Engineer: How does a binder grip a surface where nonpolar side chains alternate with exposed backbone that needs hydrogen-bond partners? That is the problem at this site on a uracil-DNA glycosylase superfamily protein from Pseudomonadota.

The target is: MQAGPTARLLIVGQAPSARVHASGVPWDDASGRRLRDWLALDAARFYDPGAVAIVPMGYCYPGRGGGGDLPPRRECAELWLPALLARLPAVELTLLIGGYAQRHFLGTARKAGLTETVAAFAEYAPGYLPLPHPSPRNTAWLQRNRWFEDRLLPHVRRRVQATLGAPSGVAP

The starting 83-residue minibinder is: MTKFIAKLFKKFAESVKDPEQRRLAQNLVRRLENMPKDSPMFKLLMMAIFQTWMESPDFRKFLKKNVSKKTIRRIKRFLFGRR

Modelled complex:
């Protein structure tokens, strides 16, 4: 988890693996590299807690009991996530990575599926922006939905740049 | 009730005297207002804002000045209702 009180961008999504749990570095994998490319952020900016808050839904552990029963990660997020969000008052844009984050934040405002929800991104402006998961396992979806890279990613990059501070001479 | 509480948050945020703290409070209210009202997170975030702001003497004074004791009890019952 990464969260400084001045962060203007919030990234919410389920981290992809137990490796992220063990390392404690969110999005430190192939999914994270793709996400940084989608946002046009280098690692220094992406991992700056004063600019970017990262909430890893996968950090919610049920405890160290010996059973194989894993409690719903959804229940854990509902216990602590709102309190954390209330202590991040500077956030202006929240990226909702994948269906789990989208369900929690958008509820019934979602469309019939992930693709339709992402395609309807303008309906959730200005505060929220749904995105597909950047996992390499999702490459077939990206190939079937070329509009995402061709049309939506330029919009995402403009929103992220505007949120984190546009370079001098860039109009909004 | 959610509209009433959101308006109350907005009014308090506008009353904050320090410009930076006012900007942050207004932004937090705007983030709540931009969330779909049917979101599972909407009421939970409203609860969290209320709890966080209740740590501030200024917010507590604002509530006593602008809202009756009866209405404050109704707000708490609505947000935390298992009490």
């Amino acid at each position: 988890m990464q969260a400084g009180p001045t962060a203007r961008l919030l990234i919410v999504g389920q981290a992809p693996s137990a490796r992220v749990h063990a390392s404690g570095v969110p999005w430190d994998d192939a999914s994270g590299r793709r996400l940084r490319d989608w946002l046009a952020l280098d690692a220094a900016r992406f991992y700056d807690p004063g600019a970017v808050a990262i909430v890893p839904m996968g950090y919610c552990y049920p405890g160290r009991g010996g059973g194989g029963d894993l409690p719903p990660r959804r229940e854990c997020a509902e216990l602590w996530l709102p309190a954390l969000l209330a202590r991040l008052p500077a956030v202006e844009l929240t990226l909702l990575i994948g269906g789990y984050a989208q369900r929690h934040f958008l509820g019934t405002a979602r469309k019939a599926g992930l693709t339709e929800t992402v395609a309807a991104f303008a309906e959730y402006a200005p505060g929220y922006l749904p995105l597909p998961h950047p996992s390499p396992r999702n490459t077939a979806w990206l190939q079937r939905n070329r509009w995402f890279e061709d049309r939506l990613l330029p919009h995402v990059r403009r929103r992220v740049q505007a949120t984190l501070g546009a370079p001098s001479g860039v109009a909004p | 009730m959610t509209k009433f509480i959101a308006k109350l948050f907005k009014k308090f945020a506008e009353s904050v005297k320090d410009p930076e703290q006012r900007r942050l409070a207004q932004n937090l209210v705007r983030r709540l207002e931009n969330m779909p009202k049917d979101s599972p997170m909407f009421k939970l975030l409203m609860m969290a804002i209320f709890q966080t702001w209740m740590e501030s003497p200024d917010f507590r004074k604002f509530l006593k000045k602008n809202v009756s004791k009866k209405t404050i009890r109704r707000i708490k019952r609505f947000l935390f209702g298992r009490r």

Analyst: All structures and mutation effects here are computed predictions, not measurements. Each design is compared with the template, the best binder so far. Residues are the binder's unless I call them the target's.

Engineer: Does N34F/L44G/T52V hurt or help binding?

Analyst: It is predicted to help, and becomes the template. In helix 2, Asn34 touches only target Pro126, while Phe34 also covers target Gly127 and Tyr128. In helix 3, Val52 settles against target Arg87, and Gly44 largely gives up target Glu78 and Pro82. The added packing may outweigh that loss, but no mutation is isolated.

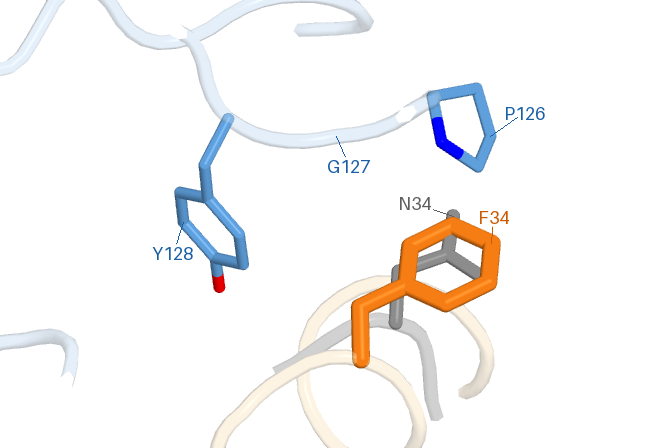
N34F beside target Pro126, Gly127 and Tyr128, with the old side chain gray, the new one orange and target residues blue. Here and below, any dashes link polar atoms that lie close in one sampled model; the description keeps to bonds found in a majority of the models.

Engineer: How would L24W/V52M/E55W change the interaction?

Analyst: It would weaken it greatly, by prediction. Trp24 trades target Ala90 for target Thr6, Met52 shifts to target Ala86, and Trp55 loses Glu55's salt bridge to target Arg87.

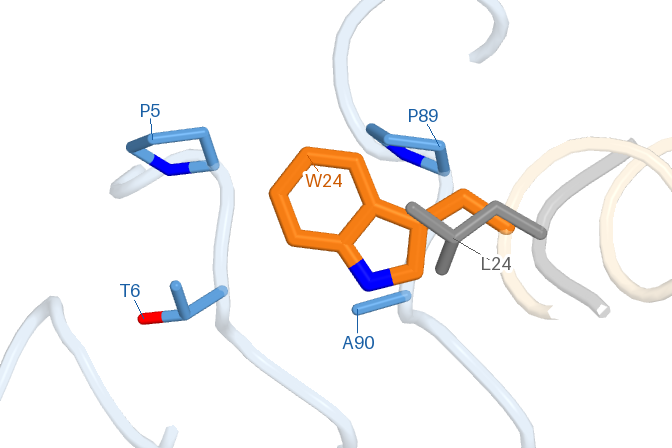
L24W near target Thr6, Pro89 and Ala90.

Engineer: What's the verdict on K10R/S39A/A48G?

Analyst: Favorable: stronger predicted binding, and a new template. In the loop, Ser39's hydrogen bonds to the backbone of target His104 and Phe105 give way to Ala39 packing against target Phe105 and Leu106. A methyl may suit those nonpolar neighbors, though the credit is uncertain. Position 10 makes no lasting contact, and position 48 still only grazes the target.

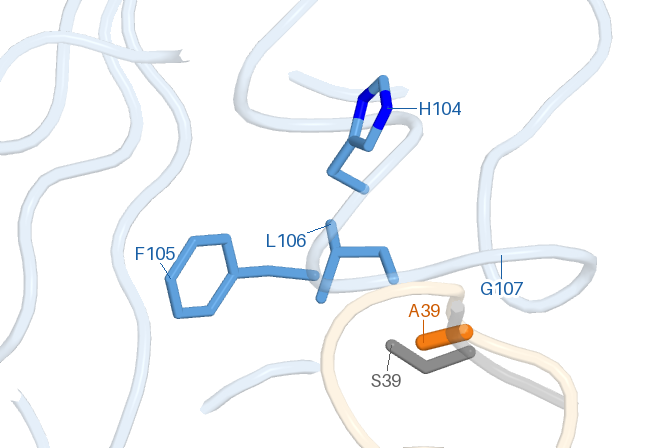
S39A beside target His104, Phe105 and Leu106.

Engineer: Is L28Y/D38L/E55D deleterious, advantageous or neutral?

Analyst: Deleterious, in the prediction. Tyr28 adds a hydrogen bond to target Ala86's backbone, but Leu38 cannot keep aspartate's hydrogen bonds to target Thr108. Asp55 loses the salt bridge, probably because it is shorter.

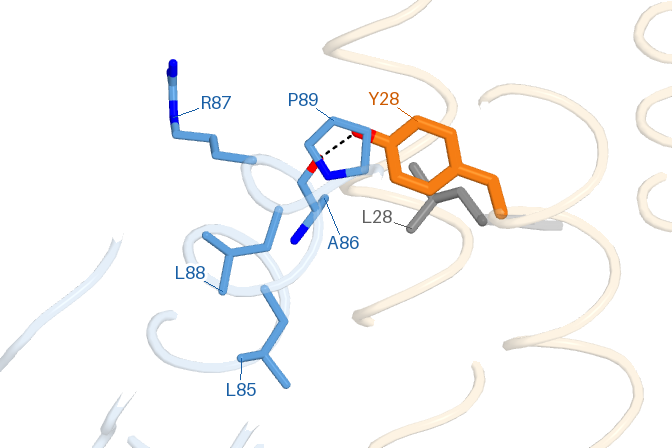
L28Y near target Ala86 and Pro89.

Engineer: Would you expect N27L/L28P/F34M to loosen or tighten the hold?

Analyst: I expect it to loosen. Leu27 loses asparagine's hydrogen bonds to the backbone of target Pro89 and Val91. Pro28 leaves target Ala86 and may distort helix 2, while Met34 covers less than the ring does.

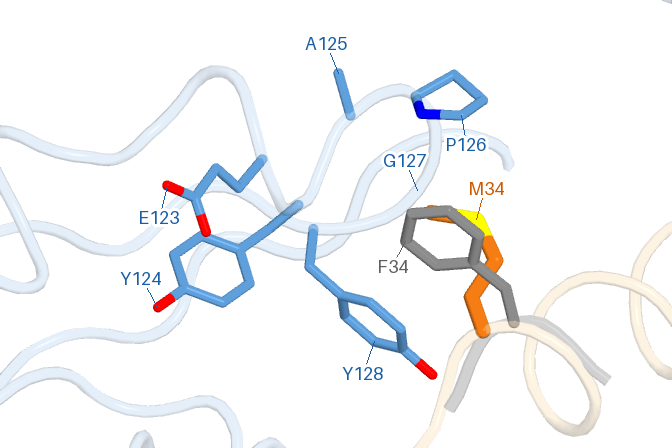
F34M along target Tyr124 through Tyr128.

Engineer: Does R31L/F34N/V52T hurt or help?

Analyst: It hurts predicted binding badly. Leu31 contacts target Tyr128 but loses arginine's hydrogen bond to target Leu88's backbone. Asn34 retains only target Tyr128 from the ring's broad patch, and Thr52 loses target Ala86.

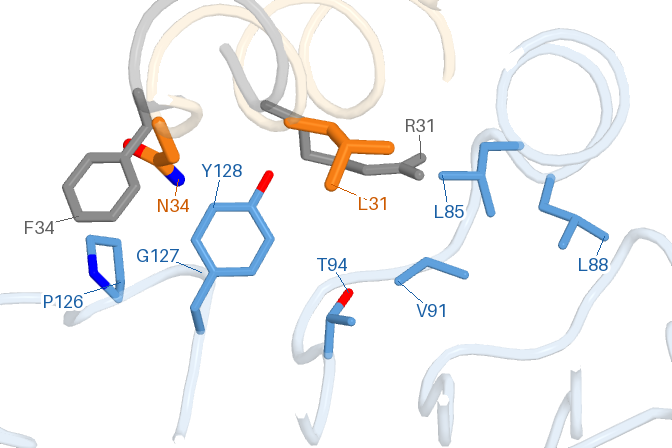
R31L and F34N near target Leu88, Val91, Pro126 and Tyr128.

Engineer: How would L28F/R30K/R31Y change the interaction?

Analyst: It would weaken predicted binding sharply. Rings replace Leu28, which lies against target Ala86, and the hydrogen-bonding Arg31. No reliable binding arrangement emerges, so crowding is only a guess.

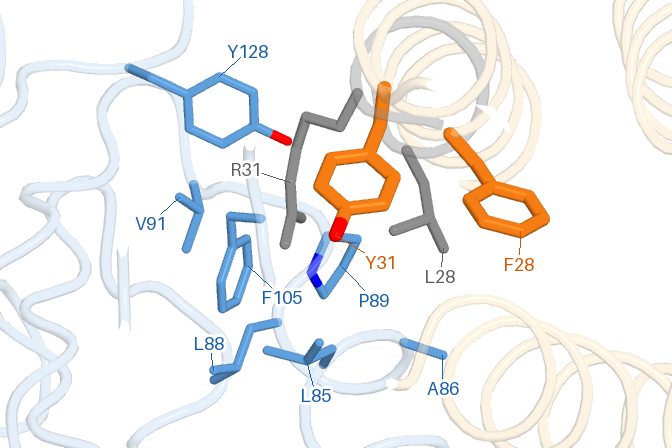
R31Y and L28F laid onto the template's pose, near target Ala86, Leu88 and Val91.

Engineer: What's the verdict on R31Q/D38N/M41L?

Analyst: Indifferent: no real predicted change, so the template stays. Gln31 still bonds to target Leu88's backbone, Asn38 to target Thr108, and Leu41 keeps methionine's contacts with target Leu81, His104 and Phe105. Each seems able to do its predecessor's job.

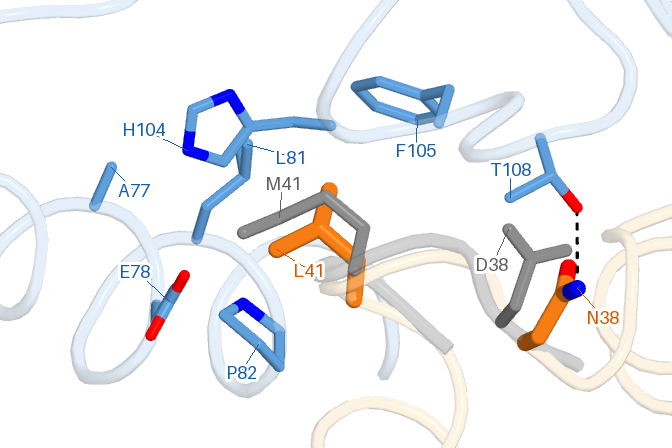
M41L and D38N near target Leu81, His104, Phe105 and Thr108.

Engineer: Is P40K deleterious, advantageous or neutral?

Analyst: Deleterious to modelled binding. Lys40 still touches target His104 but brings positive charge near target Arg74. Repulsion, or losing proline's rigidity in the loop, could explain it.

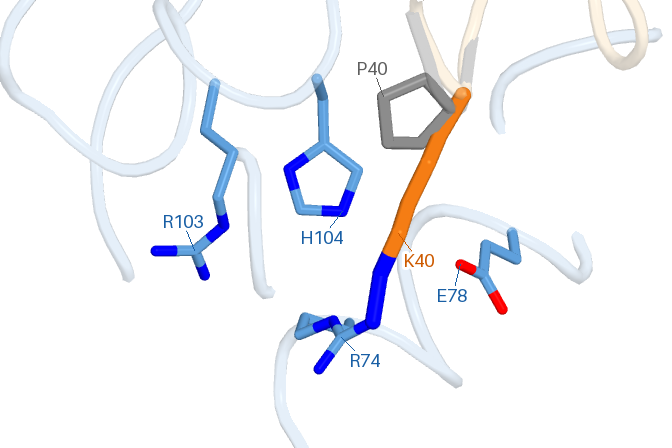
P40K near target Arg74 and His104.

Engineer: Would L24I loosen or tighten the hold?

Analyst: It loosens the predicted hold greatly. Leu24 rests on target Pro89 and Ala90, whereas Ile24 keeps only the proline. Branching nearer the backbone may fit helix 2 poorly here, though so small a contact change hardly explains the drop.

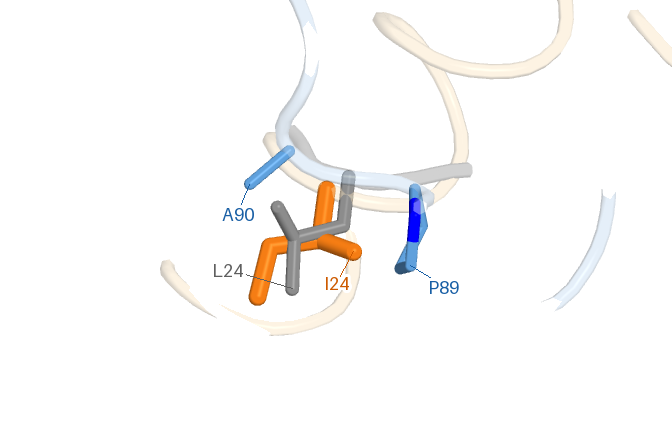
L24I beside target Pro89 and Ala90.

Engineer: Does L45F hurt or help?

Analyst: It helps predicted binding and is carried into the template. Leu45 in helix 3 touches target Leu85, while Phe45 spans target Leu85 and Ala86. The ring probably fills this nonpolar patch better.

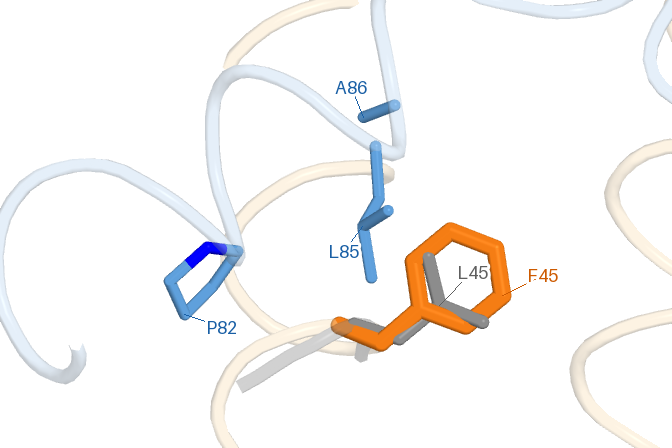
L45F near target Pro82, Leu85 and Ala86.

Engineer: How would M41S change the interaction?

Analyst: It isn't expected to change it, and the template keeps Met41. Serine sheds packing against target Leu81, Leu85, His104 and Phe105, but hydrogen-bonds to the backbone of target Ala77 and His104, perhaps compensating. The main-chain bond to target His104 survives.

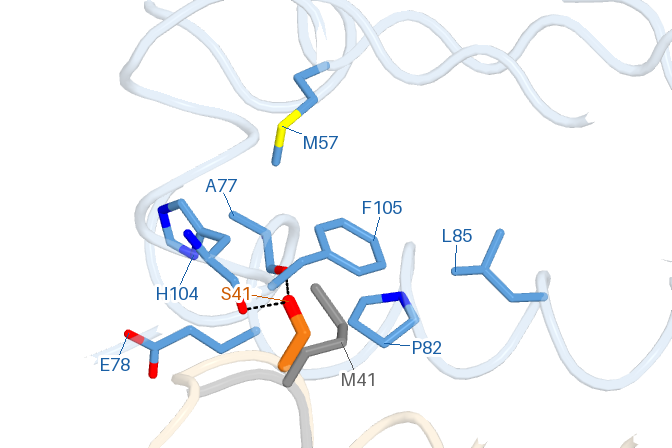
M41S near target Ala77, Pro82 and His104.

Engineer: What's the verdict on L24Y/R31K/P40S?

Analyst: Unfavorable: much weaker predicted binding. Tyr24 keeps leucine's partners, Lys31 bonds to the backbone of target Leu88 and Val91 rather than target Leu85 and Leu88, and Ser40 bonds to target His104. These contacts don't explain the loss, although L24I suggests position 24 is sensitive to shape.

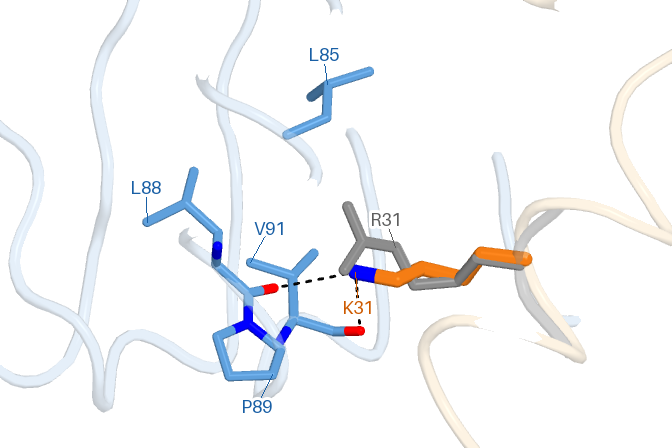
R31K near target Leu85, Leu88 and Val91.

Engineer: Is R31F/M35Q/F45I deleterious, advantageous or neutral?

Analyst: Strongly deleterious, by prediction. The binder sits differently, with Phe31 and Gln35 against target Cys60, and Ile45 against target Trp80. Losing arginine's hydrogen bonds along with nonpolar packing may undo the original placement.

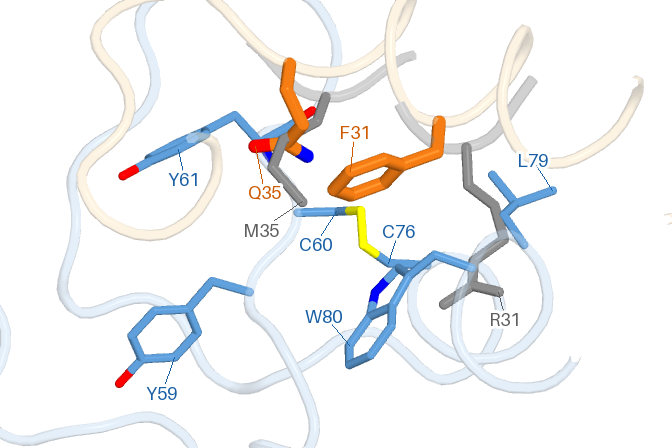
R31F and M35Q near target Cys60, Cys76, Leu79 and Trp80, with the old binder laid onto the new pose.

Engineer: Would N27M/A39N/V52Q loosen or tighten the hold?

Analyst: I expect a far looser hold. Met27 lacks asparagine's hydrogen-bonding amide, and two small nonpolar contacts become larger and polar. The binder's placement is too uncertain to assign a cause.

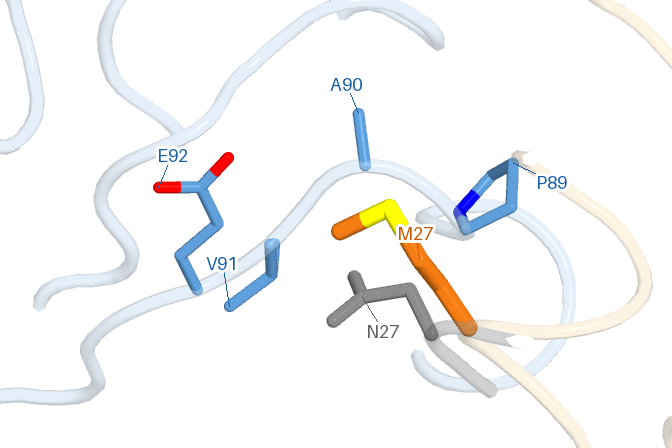
N27M near target Pro89, Ala90 and Val91.

Engineer: Does N27K/D38H/F45W hurt or help?

Analyst: It hurts severely in the prediction. Two hydrogen-bonding residues are replaced and the ring facing target Leu85 grows, but without a trustworthy complex the new contacts are unknown.

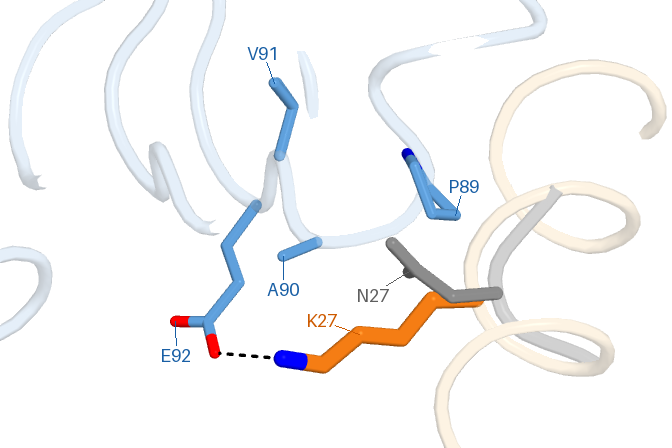
N27K near target Pro89, Val91 and Glu92.

Engineer: How would I49Y change the interaction?

Analyst: It would greatly weaken modelled binding. Ile49 only brushes target Ala86, whereas Tyr49 packs against it. Meanwhile Phe34 loses target Tyr124 and Ala125, and Met41 loses target Leu85, so the added bulk may tilt the binder.

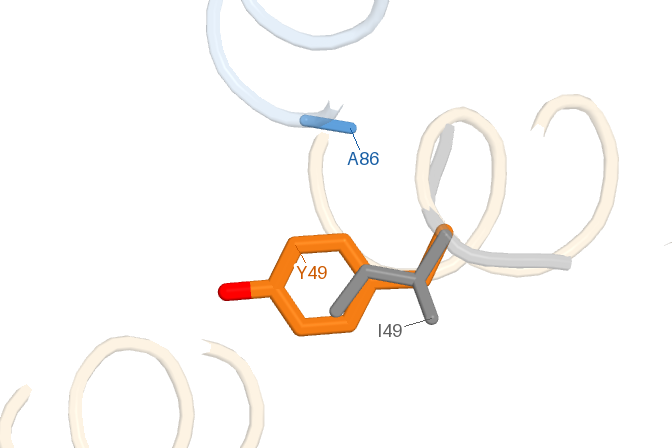
I49Y beside target Ala86.

Engineer: Which design is best overall?

Analyst: The one carrying K10R/N34F/S39A/L44G/L45F/A48G/T52V. It is predicted to bind far better than the start, with a confidently modelled interface.

Its sequence is: MTKFIAKLFRKFAESVKDPEQRRLAQNLVRRLEFMPKDAPMFKGFMMGIFQVWMESPDFRKFLKKNVSKKTIRRIKRFLFGRR

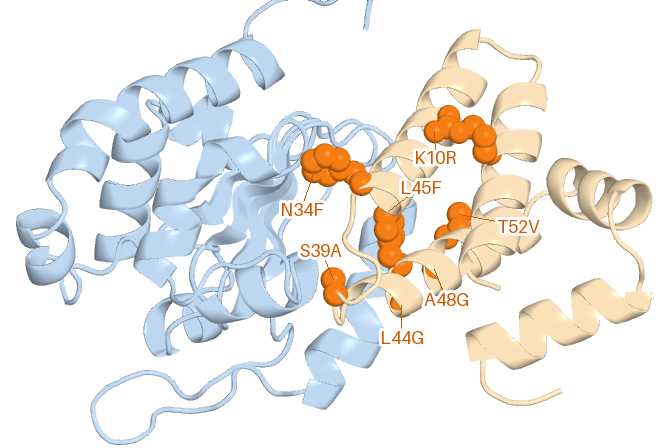
The final complex, with the target pale blue, the binder pale orange and side chains that differ from the start as orange spheres.

Engineer: What does this target want from a binder?

Analyst: The predictions favor fitted nonpolar packing: Leu24 on target Pro89 and Ala90, and Phe45 on target Leu85 and Ala86, both supported by single mutations. Phe34 across target Tyr124 through Tyr128, and the compact Ala39 and Val52, belong to favorable combinations.

They also favor keeping polar partners: Asn27 and Arg31 for the target backbone from Leu85 to Val91, Asp38 for target Thr108, and Glu55 for target Arg87. That evidence comes from combined mutations, with Gln31 and Asn38 tolerated together. Position 41 accepts methionine, leucine or serine, each keeping the main-chain bond to target His104.

They disfavor replacing Leu24, lysine at 40 near target Arg74, tyrosine at 49, and combinations that put nonpolar side chains at 27 or 31, where the target's backbone offers hydrogen bonds.